# Tuning an antibody against a bacterial transmembrane protein

The target is a bacterial transmembrane protein, possibly just one of its domains: MENILAIREFWFGDSPDDVTTANQQAGLWWGKNPDIDLQIRQRFETTVQAAEKNQLADWENTPQGVVALVLLTDQFPRNMYRNTPRSFAFDTLARAFCRKGLQTDFYMALRPIERLFLHLPLTHSELLPDQEQAVALGTALVEQVAAGEKECFAGYLSFAIRHRDIIARFGRFPHRNQILQRQSTPAELEFLQQPGSSF

The starting binder is an antibody Fv, numbered sequentially along each chain: VH: EVQLVESGGGVVQPGGSLRLSCAASGFNFGYDAMSWIRQAPGKGLEWVSGISPNSDEIYYRDSVKGRFTISRDNSRKTLYLQMNSLRAEDTAVYYCARAQYYFGGYTYLGYWGQGTTVTVSS VL: DIVMTQTPLSLPVTPGEPASISCRSNQDLRNLLFGSQLEWYLQKPGQSPRLLIYKASFRKSGVPDRFSGSGAGTDFTLRISRVEAEDVGVYYCMQSLEKPYTFGQGTKVDIK

This is the structural model for those sequences.
């Protein structure tokens, strides 16, 4: 069983500078590396299961605990269970933790890079209102960060906008159809032939 | 601070071999894809080869396939390029570059080393 | 392989004046998640290349705001709003949509 500090140090490293953190951790966060997926499973699966069973309720009482819970339910299942339906099975729980972290006193205590990850359960939602909220939060984040950080966070915002556009167009993520055994429409099949359609 | 330092360049006869190394520091080397890029004297940049973090995806430009082998040792934080059957047209400065990730697997060559010179001449 | 074509190949400039470099691809570079997978690099004399622009229009951290990228799909432009002496070097576009990644021929920017 891992604790809040271990999860946060694993994911964010030890730099207090968000641009440095993003540069150092980008491969962990955005790469698709089976060896890292296995390491996450070996180290954190017991803790992910504890979050699923509501055994970590006291972690909801701090901003840092809420970010750890979001990582356990939104990010780690996508590593541990990649290409299976279980990778998405925690998404409703992740959105609930996201909403706790959006409370003003919690949210304002978080670093901008931690807020980015707090928002991701909304970006992963197949509900258009959640997608629109994620874009609004990302837009506000770009406005709030220091001038030297704006290009980094604008990059993340552009990614959120493209997720929203997919949900606005199809009502769901077509790349999940095969994993979830959902039959694709002809329009979705054509979409899936394009570069970047499977993420 | 990200640093990439290439070594192993030199003068070699056609048909010969060289092994280039790139020592990396200041980032989590095992998390990132890496590339070799070269530049012949007075010419433009040419991407040569790339390797994924765990070496399960490896790519070469056609002109070097079968002659060059990219590899990495994550415990030593080192990228390698084994160059066999060298030809005059392989004469270039060889750069090591970090293929930095963004969302969904987008990568760009965000950090470059200083380069090491390979000269193939008889 | 995707072919990248830069124009002009040589660009003499006067400090303080604007400069533009064109880059064209023989294939659409759009990715649904990232937009156009087109980067701009600068190689100053005696130095290794450095990244200026990614995703066609996003400046890398630390790059001055006088540099801007525009375009989508197959047709791209790098613009320098007011050229400075330190901007001398060779500018390359590169596509990162498909391996092998491919560069344009380079545009040598020099002071007149």
């Amino acid at each position: 069983m891992e604790n809040i500090l271990a999860i946060r140090e694993f994911w964010f490293g030890d730099s207090p500078d968000d641009v440095t953190t993003a540069n150092q951790q980008a491969g962990l966060w955005w790469g698709k590396n089976p060896d890292i997926d296995l390491q996450i499973r070996q180290r954190f699966e017991t803790t992910v299961q504890a979050a699923e069973k509501n055994q970590l309720a006291d972690w909801e009482n701090t901003p840092q605990g809420v970010v750890a819970l979001v990582l356990l339910t939104d990010q780690f299942p996508r590593n541990m269970y990649r290409n299976t339906p279980r990778s998405f099975a925690f998404d409703t729980l992740a959105r609930a933790f996201c909403r706790k972290g959006l409370q003003t006193d919690f949210y304002m205590a978080l670093r901008p890079i931690e807020r980015l990850f707090l928002h991701l359960p909304l970006t992963h939602s197949e509900l258009l209102p959640d997608q629109e909220q994620a874009v609004a939060l990302g837009t506000a984040l770009v406005e709030q960060v220091a001038a030297g950080e704006k290009e980094c966070f604008a990059g993340y915002l552009s990614f959120a906008i493209r997720h929203r556009d997919i949900i606005a167009r199809f009502g769901r993520f077509p790349h999940r159809n095969q994993i979830l055994q959902r039959q694709s429409t002809p329009a979705e099949l054509e979409f899936l032939q394009q570069p970047g359609s499977s993420f | 601070e990200v640093q990439l330092v290439e070594s192993g360049g030199g003068v070699v006869q056609p048909g010969g071999s060289l092994r280039l190394s790139c020592a990396a520091s200041g980032f989590n080397f095992g998390y990132d894809a890496m590339s070799w890029i070269r530049q012949a004297p007075g010419k433009g940049l040419e991407w040569v080869s790339g390797i994924s973090p765990n070496s399960d995806e490896i790519y070469y430009r056609d002109s070097v396939k079968g002659r060059f082998t990219i590899s990495r040792d994550n415990s030593r934080k080192t990228l390698y390029l084994q160059m066999n059957s060298l030809r005059a047209e392989d004469t270039a400065v060889y750069y090591c570059a970090r293929a930095q990730y963004y969302f969904g697997g987008y990568t760009y060559l965000g950090y470059w080393g200083q380069g090491t010179t390979v000269t193939v001449s008889s | 392989d995707i072919v990248m074509t830069q124009t002009p190949l040589s660009l003499p400039v006067t400090p303080g004046e604007p400069a533009s470099i064109s880059c064209r691809s023989n294939q659409d570079l759009r990715n649904l998640l990232f937009g156009s997978q087109l980067e701009w690099y600068l190689q100053k004399p005696g130095q290794s290349p450095r990244l200026l622009i990614y995703k066609a229009s996003f400046r890398k951290s630390g790059v001055p705001d006088r540099f801007s990228g525009s375009g989508a799909g197959t047709d791209f432009t790098l613009r320098i709003s007011r050229v400075e002496a330190e901007d001398v070097g060779v500018y390359y576009c590169m596509q990162s949509l498909e391996k092998p990644y491919t560069f344009g021929q380079g545009t040598k920017v020099d002071i007149k």

The site spans a largely helical stretch from target N23 to I36, a helical surface around F159 and R162, and the C-terminal region from F191 to F199. Nothing here was made or tested, so structures and binding effects are all predictions. Each round is compared with the working design, the best so far.

## 1. What does heavy-chain Y101→N do?

Predicted affinity decreases sharply. In CDR-H3, Y101 lies against target A26, G27 and G31, and with asparagine the complex cannot be modelled reliably. Such small residues leave backbone exposed, which a broad ring probably covers better than a short amide. Tyrosine stays.

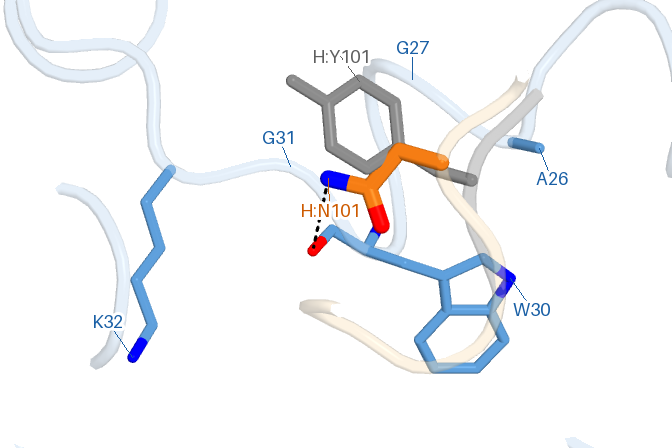
Heavy-chain Y101→N near target A26, G27, W30 and G31, with the old side chain gray, the new one orange and the target blue. The close-ups each come from a single predicted structure, whose polar contacts are dashed; a bond that most other predictions lack is treated as absent in the text.

## 2. How does light-chain F58→Y fare?

It is predicted to be harmless, but no improvement. This CDR-L2 phenylalanine rests on target A154 and G155, while tyrosine only grazes E151, G155 and S158. The added hydroxyl finds no steady partner, and F58 remains.

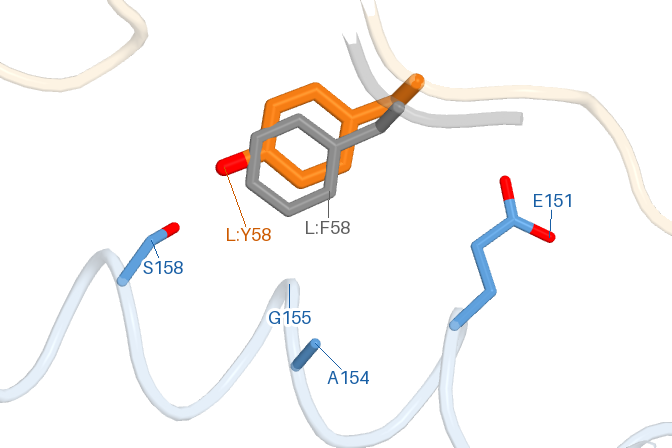
Light-chain F58→Y beside target E151, A154, G155 and S158.

## 3. What happens with light-chain L32→Y?

Predicted affinity is higher. In CDR-L1, leucine sits against target F191, Q194, G196 and S197. Tyrosine keeps the F191 contact and a backbone hydrogen bond with P195, but also reaches I166 and R162, bonding to the latter's backbone. The larger ring seems to bridge helix and tail.

Heavy-chain N28 loses its hydrogen bonds to target Q24 and Q25, and light-chain L33 its bond to R162. Even so, Y32 joins the working design.

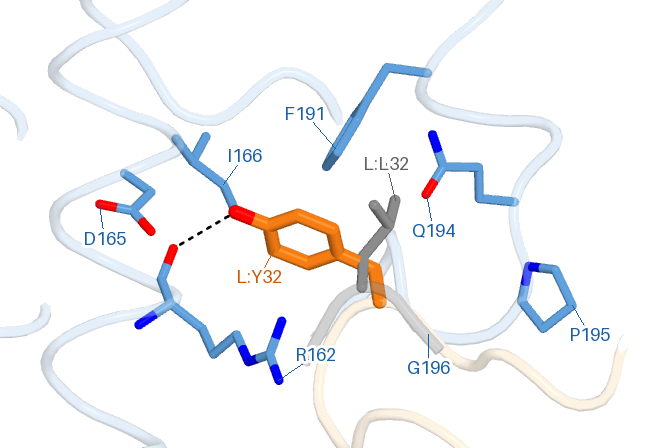
Light-chain L32→Y among target R162, I166, F191 and P195.

## 4. What about heavy-chain Y31→W with light-chain Y32→F?

Predicted affinity barely moves. In CDR-H1, tryptophan keeps tyrosine's contacts with target G27, L28 and I36 and adds Q25. Phenylalanine packs like light-chain Y32 and bonds to R162 through its own backbone. At target N33, a bond from heavy-chain G30 appears as contact with heavy-chain N54 fades. Other aromatics seem acceptable, but neither replacement is kept.

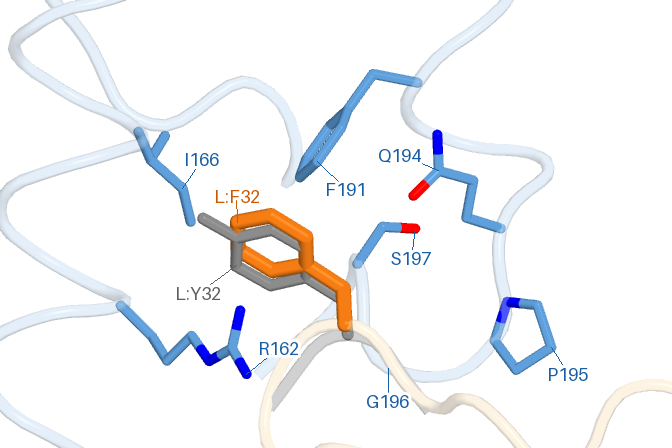
Light-chain Y32→F with target R162, I166, F191 and P195.

## 5. And heavy-chain Y31→H with light-chain Y32→S?

The pair is predicted to be very harmful, and no dependable binding pose emerges. Histidine offers target L28 and I36 a smaller, more polar ring, while serine is probably too short to span I166 and F191. Either could be responsible, and both tyrosines stay.

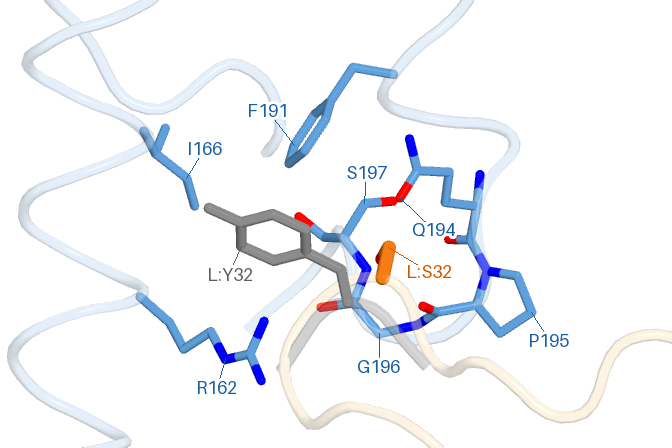
Light-chain Y32→S, laid onto the earlier design's pose, near target R162, I166 and F191.

## 6. What comes of heavy-chain R98→N with G105→P?

Predicted affinity is lower. At the base of CDR-H3, R98 hydrogen-bonds to the side chain and backbone of target N23, and the shorter asparagine makes no lasting contact. Proline, like glycine, only brushes target W30.

Light-chain Y32 also loses its hold on target R162, although heavy-chain N28 regains its bonds and light-chain F34 meets target F159. Losing the N23 bonds is a plausible cause, but proline could also distort the loop. Both are dropped.

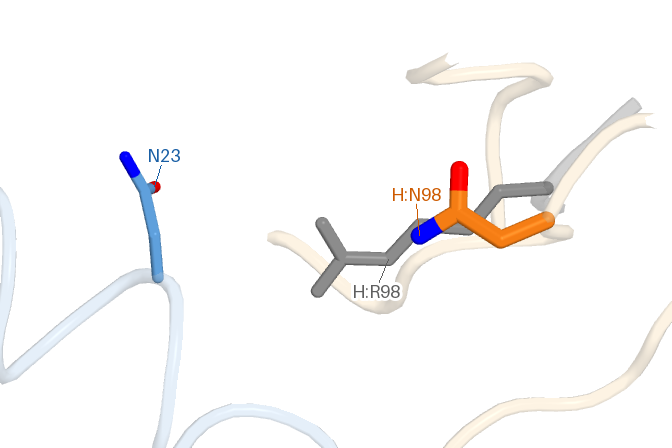
Heavy-chain R98→N opposite target N23.

## 7. What does heavy-chain G105→V do alone?

Predicted affinity decreases steeply. Glycine hardly meets target W30 and valine has no stable contact, so the contacts explain little. CDR-H3 may need glycine's small size or backbone freedom here, which would also fit the proline result. G105 is retained.

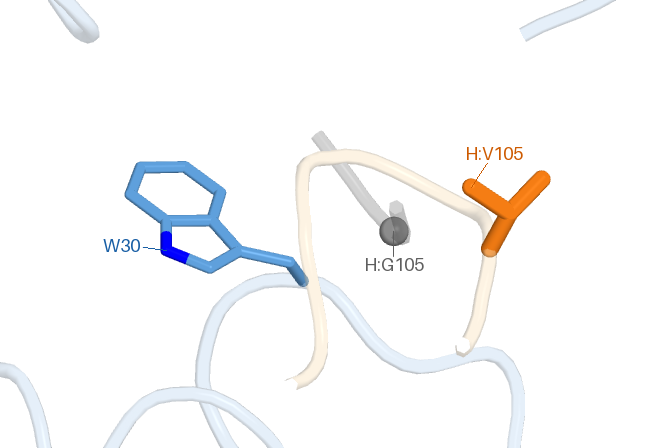
Heavy-chain G105→V near target W30.

## 8. How does heavy-chain Y102→F compare?

Predicted affinity is about the same. This CDR-H3 tyrosine hydrogen-bonds to the backbone of target E151. Phenylalanine instead leans on G155, and heavy-chain N28 recovers its bonds. The hydroxyl looks dispensable, but without a gain Y102 stays.

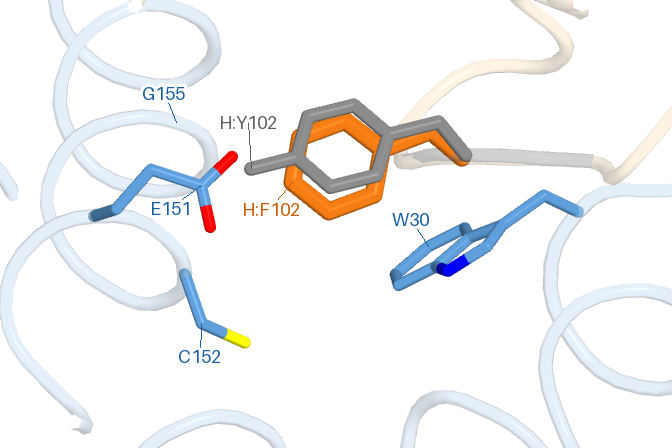
Heavy-chain Y102→F beside target E151 and G155.

## 9. What follows from heavy-chain G104→V?

This replacement is predicted to be harmless. Glycine skims target W30 and F159, whereas valine settles against W30, and heavy-chain N28 bonds to target Q25. Unlike its neighbor at 105, this position apparently accepts a branched side chain. The extra packing brings no clear benefit, so glycine remains.

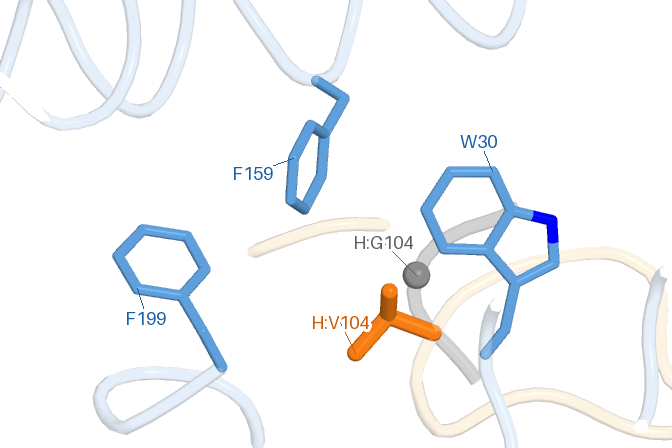
Heavy-chain G104→V near target W30, F159 and F199.

## 10. What is the effect of heavy-chain D32→L?

Predicted affinity is much lower. The CDR-H1 aspartate just grazes target G27, and leucine makes no steady contact. However, heavy-chain R98 loses its bond to the backbone of target N23. The acidic side chain may help position that arginine, which leucine could not do. D32 is kept.

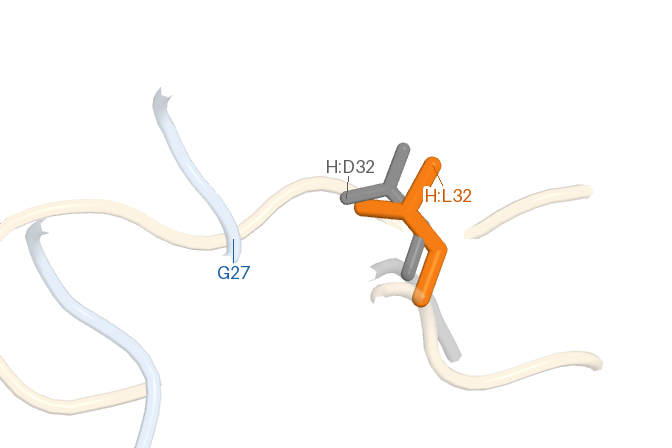
Heavy-chain D32→L next to target G27.

## 11. How does heavy-chain F103→P turn out?

Predicted affinity increases. Phenylalanine sits against target W30, G155, Y156 and F159, and the smaller proline keeps all but G155. Heavy-chain Y101 now reaches W30, and heavy-chain N28 bonds to Q24 and Q25 again.

Proline stacks well against aromatic rings and restricts the backbone, so it may both suit this pocket and steady CDR-H3. P103 enters the working design.

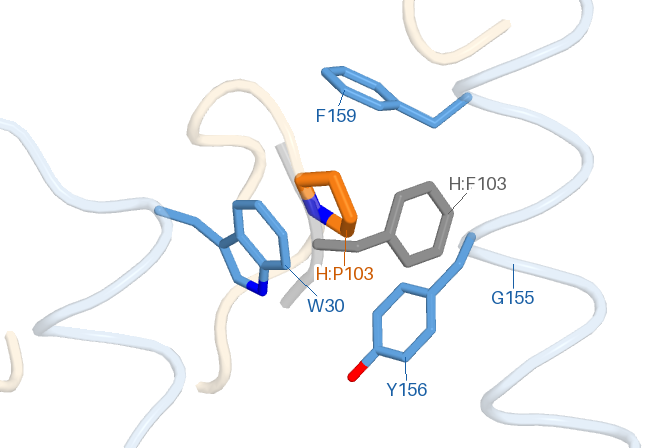
Heavy-chain F103→P among target W30, G155, Y156 and F159.

## 12. What happens with heavy-chain N28→P?

Predicted affinity holds level. In CDR-H1, asparagine hydrogen-bonds to target Q25 and the backbone of Q24, while proline simply rests on Q24. These bonds have come and gone without tracking the outcome, so they probably contribute little. N28 stays.

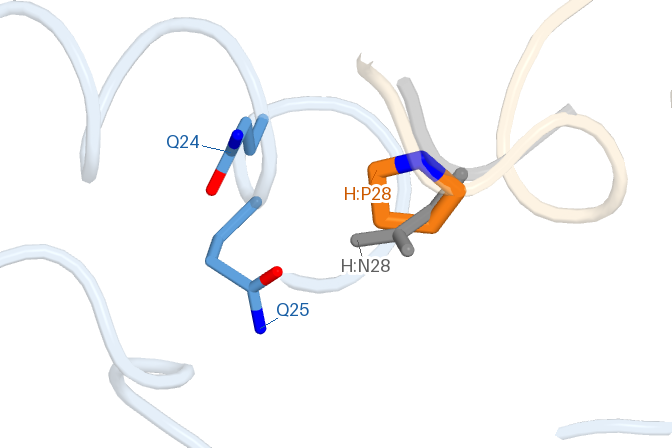
Heavy-chain N28→P beside target Q24 and Q25.

## 13. What does light-chain Y32→F do by itself?

It is predicted to be harmless. In the current model, both residues pack against target I166 and F191 and use their backbone to bond with R162 and P195. That suggests the gain in round 3 came from the ring more than the hydroxyl. Tyrosine remains.

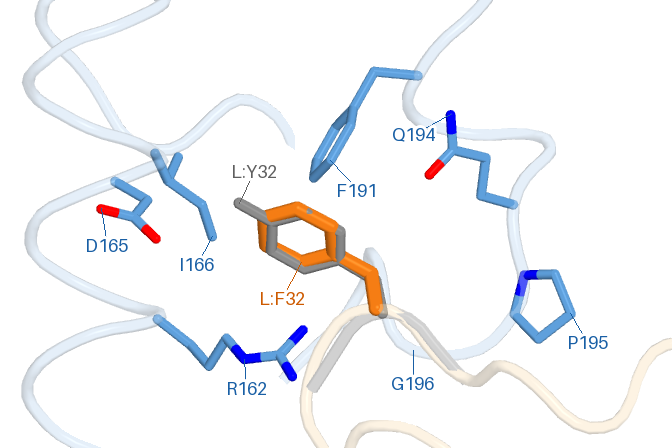
Light-chain Y32→F near target R162, I166, F191 and P195.

## 14. What about heavy-chain N54→S with light-chain Q37→V?

Together they are predicted to be helpful. In CDR-H2, serine touches target D35 just as asparagine does, while neither residue at CDR-L1 position 37 makes steady target contact. Heavy-chain G30 gains a backbone hydrogen bond to target N33, and heavy-chain D56 meets P34.

The smaller serine may let these loops settle closer, or valine may act indirectly. Their effects cannot be separated, and both are carried forward.

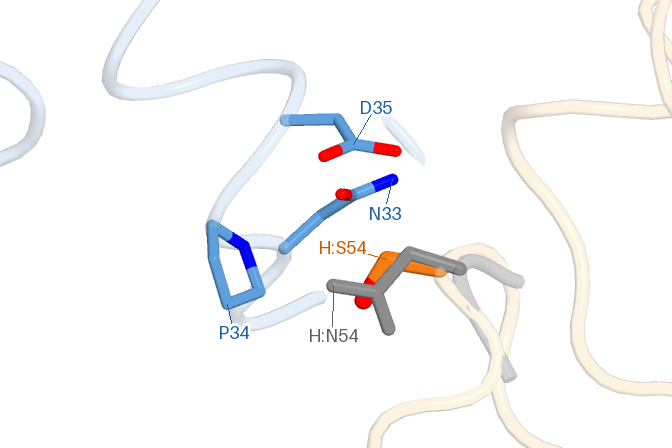
Heavy-chain N54→S beside target N33, P34 and D35.

## What this target wants

The best design combines heavy-chain N54→S and F103→P with light-chain L32→Y and Q37→V. Its modelled interface is confident, and its predicted affinity is much higher than at the start.

Its sequence is: VH: EVQLVESGGGVVQPGGSLRLSCAASGFNFGYDAMSWIRQAPGKGLEWVSGISPSSDEIYYRDSVKGRFTISRDNSRKTLYLQMNSLRAEDTAVYYCARAQYYPGGYTYLGYWGQGTTVTVSS VL: DIVMTQTPLSLPVTPGEPASISCRSNQDLRNYLFGSVLEWYLQKPGQSPRLLIYKASFRKSGVPDRFSGSGAGTDFTLRISRVEAEDVGVYYCMQSLEKPYTFGQGTKVDIK

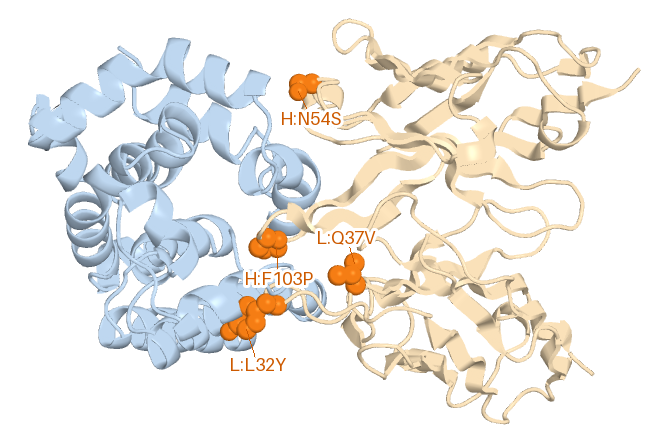
The final complex, with the target pale blue, the binder pale orange and side chains that differ from the start as orange spheres.

The predictions favor a broad ring at heavy-chain 101 over target G27 and G31, and proline at heavy-chain 103 against W30, Y156 and F159. Light-chain 32 does best with tyrosine or phenylalanine spanning target I166 and F191, while light-chain L33 covers F159 and F199. A large aromatic at heavy-chain 31 appears to suit target L28 and I36.

On the polar side, they favor keeping heavy-chain R98 and Y111 bonded to target N23, with heavy-chain D32 as likely support. Heavy-chain S54 and light-chain V37 are supported only as a pair.

Heavy-chain 28 and 104 look tolerant, and hydroxyls at heavy-chain 102 and light-chain 58 seem optional. The predictions argue against trading the main interface rings for smaller polar residues, or replacing heavy-chain D32 or G105 with hydrophobic ones, however little those two touch the target.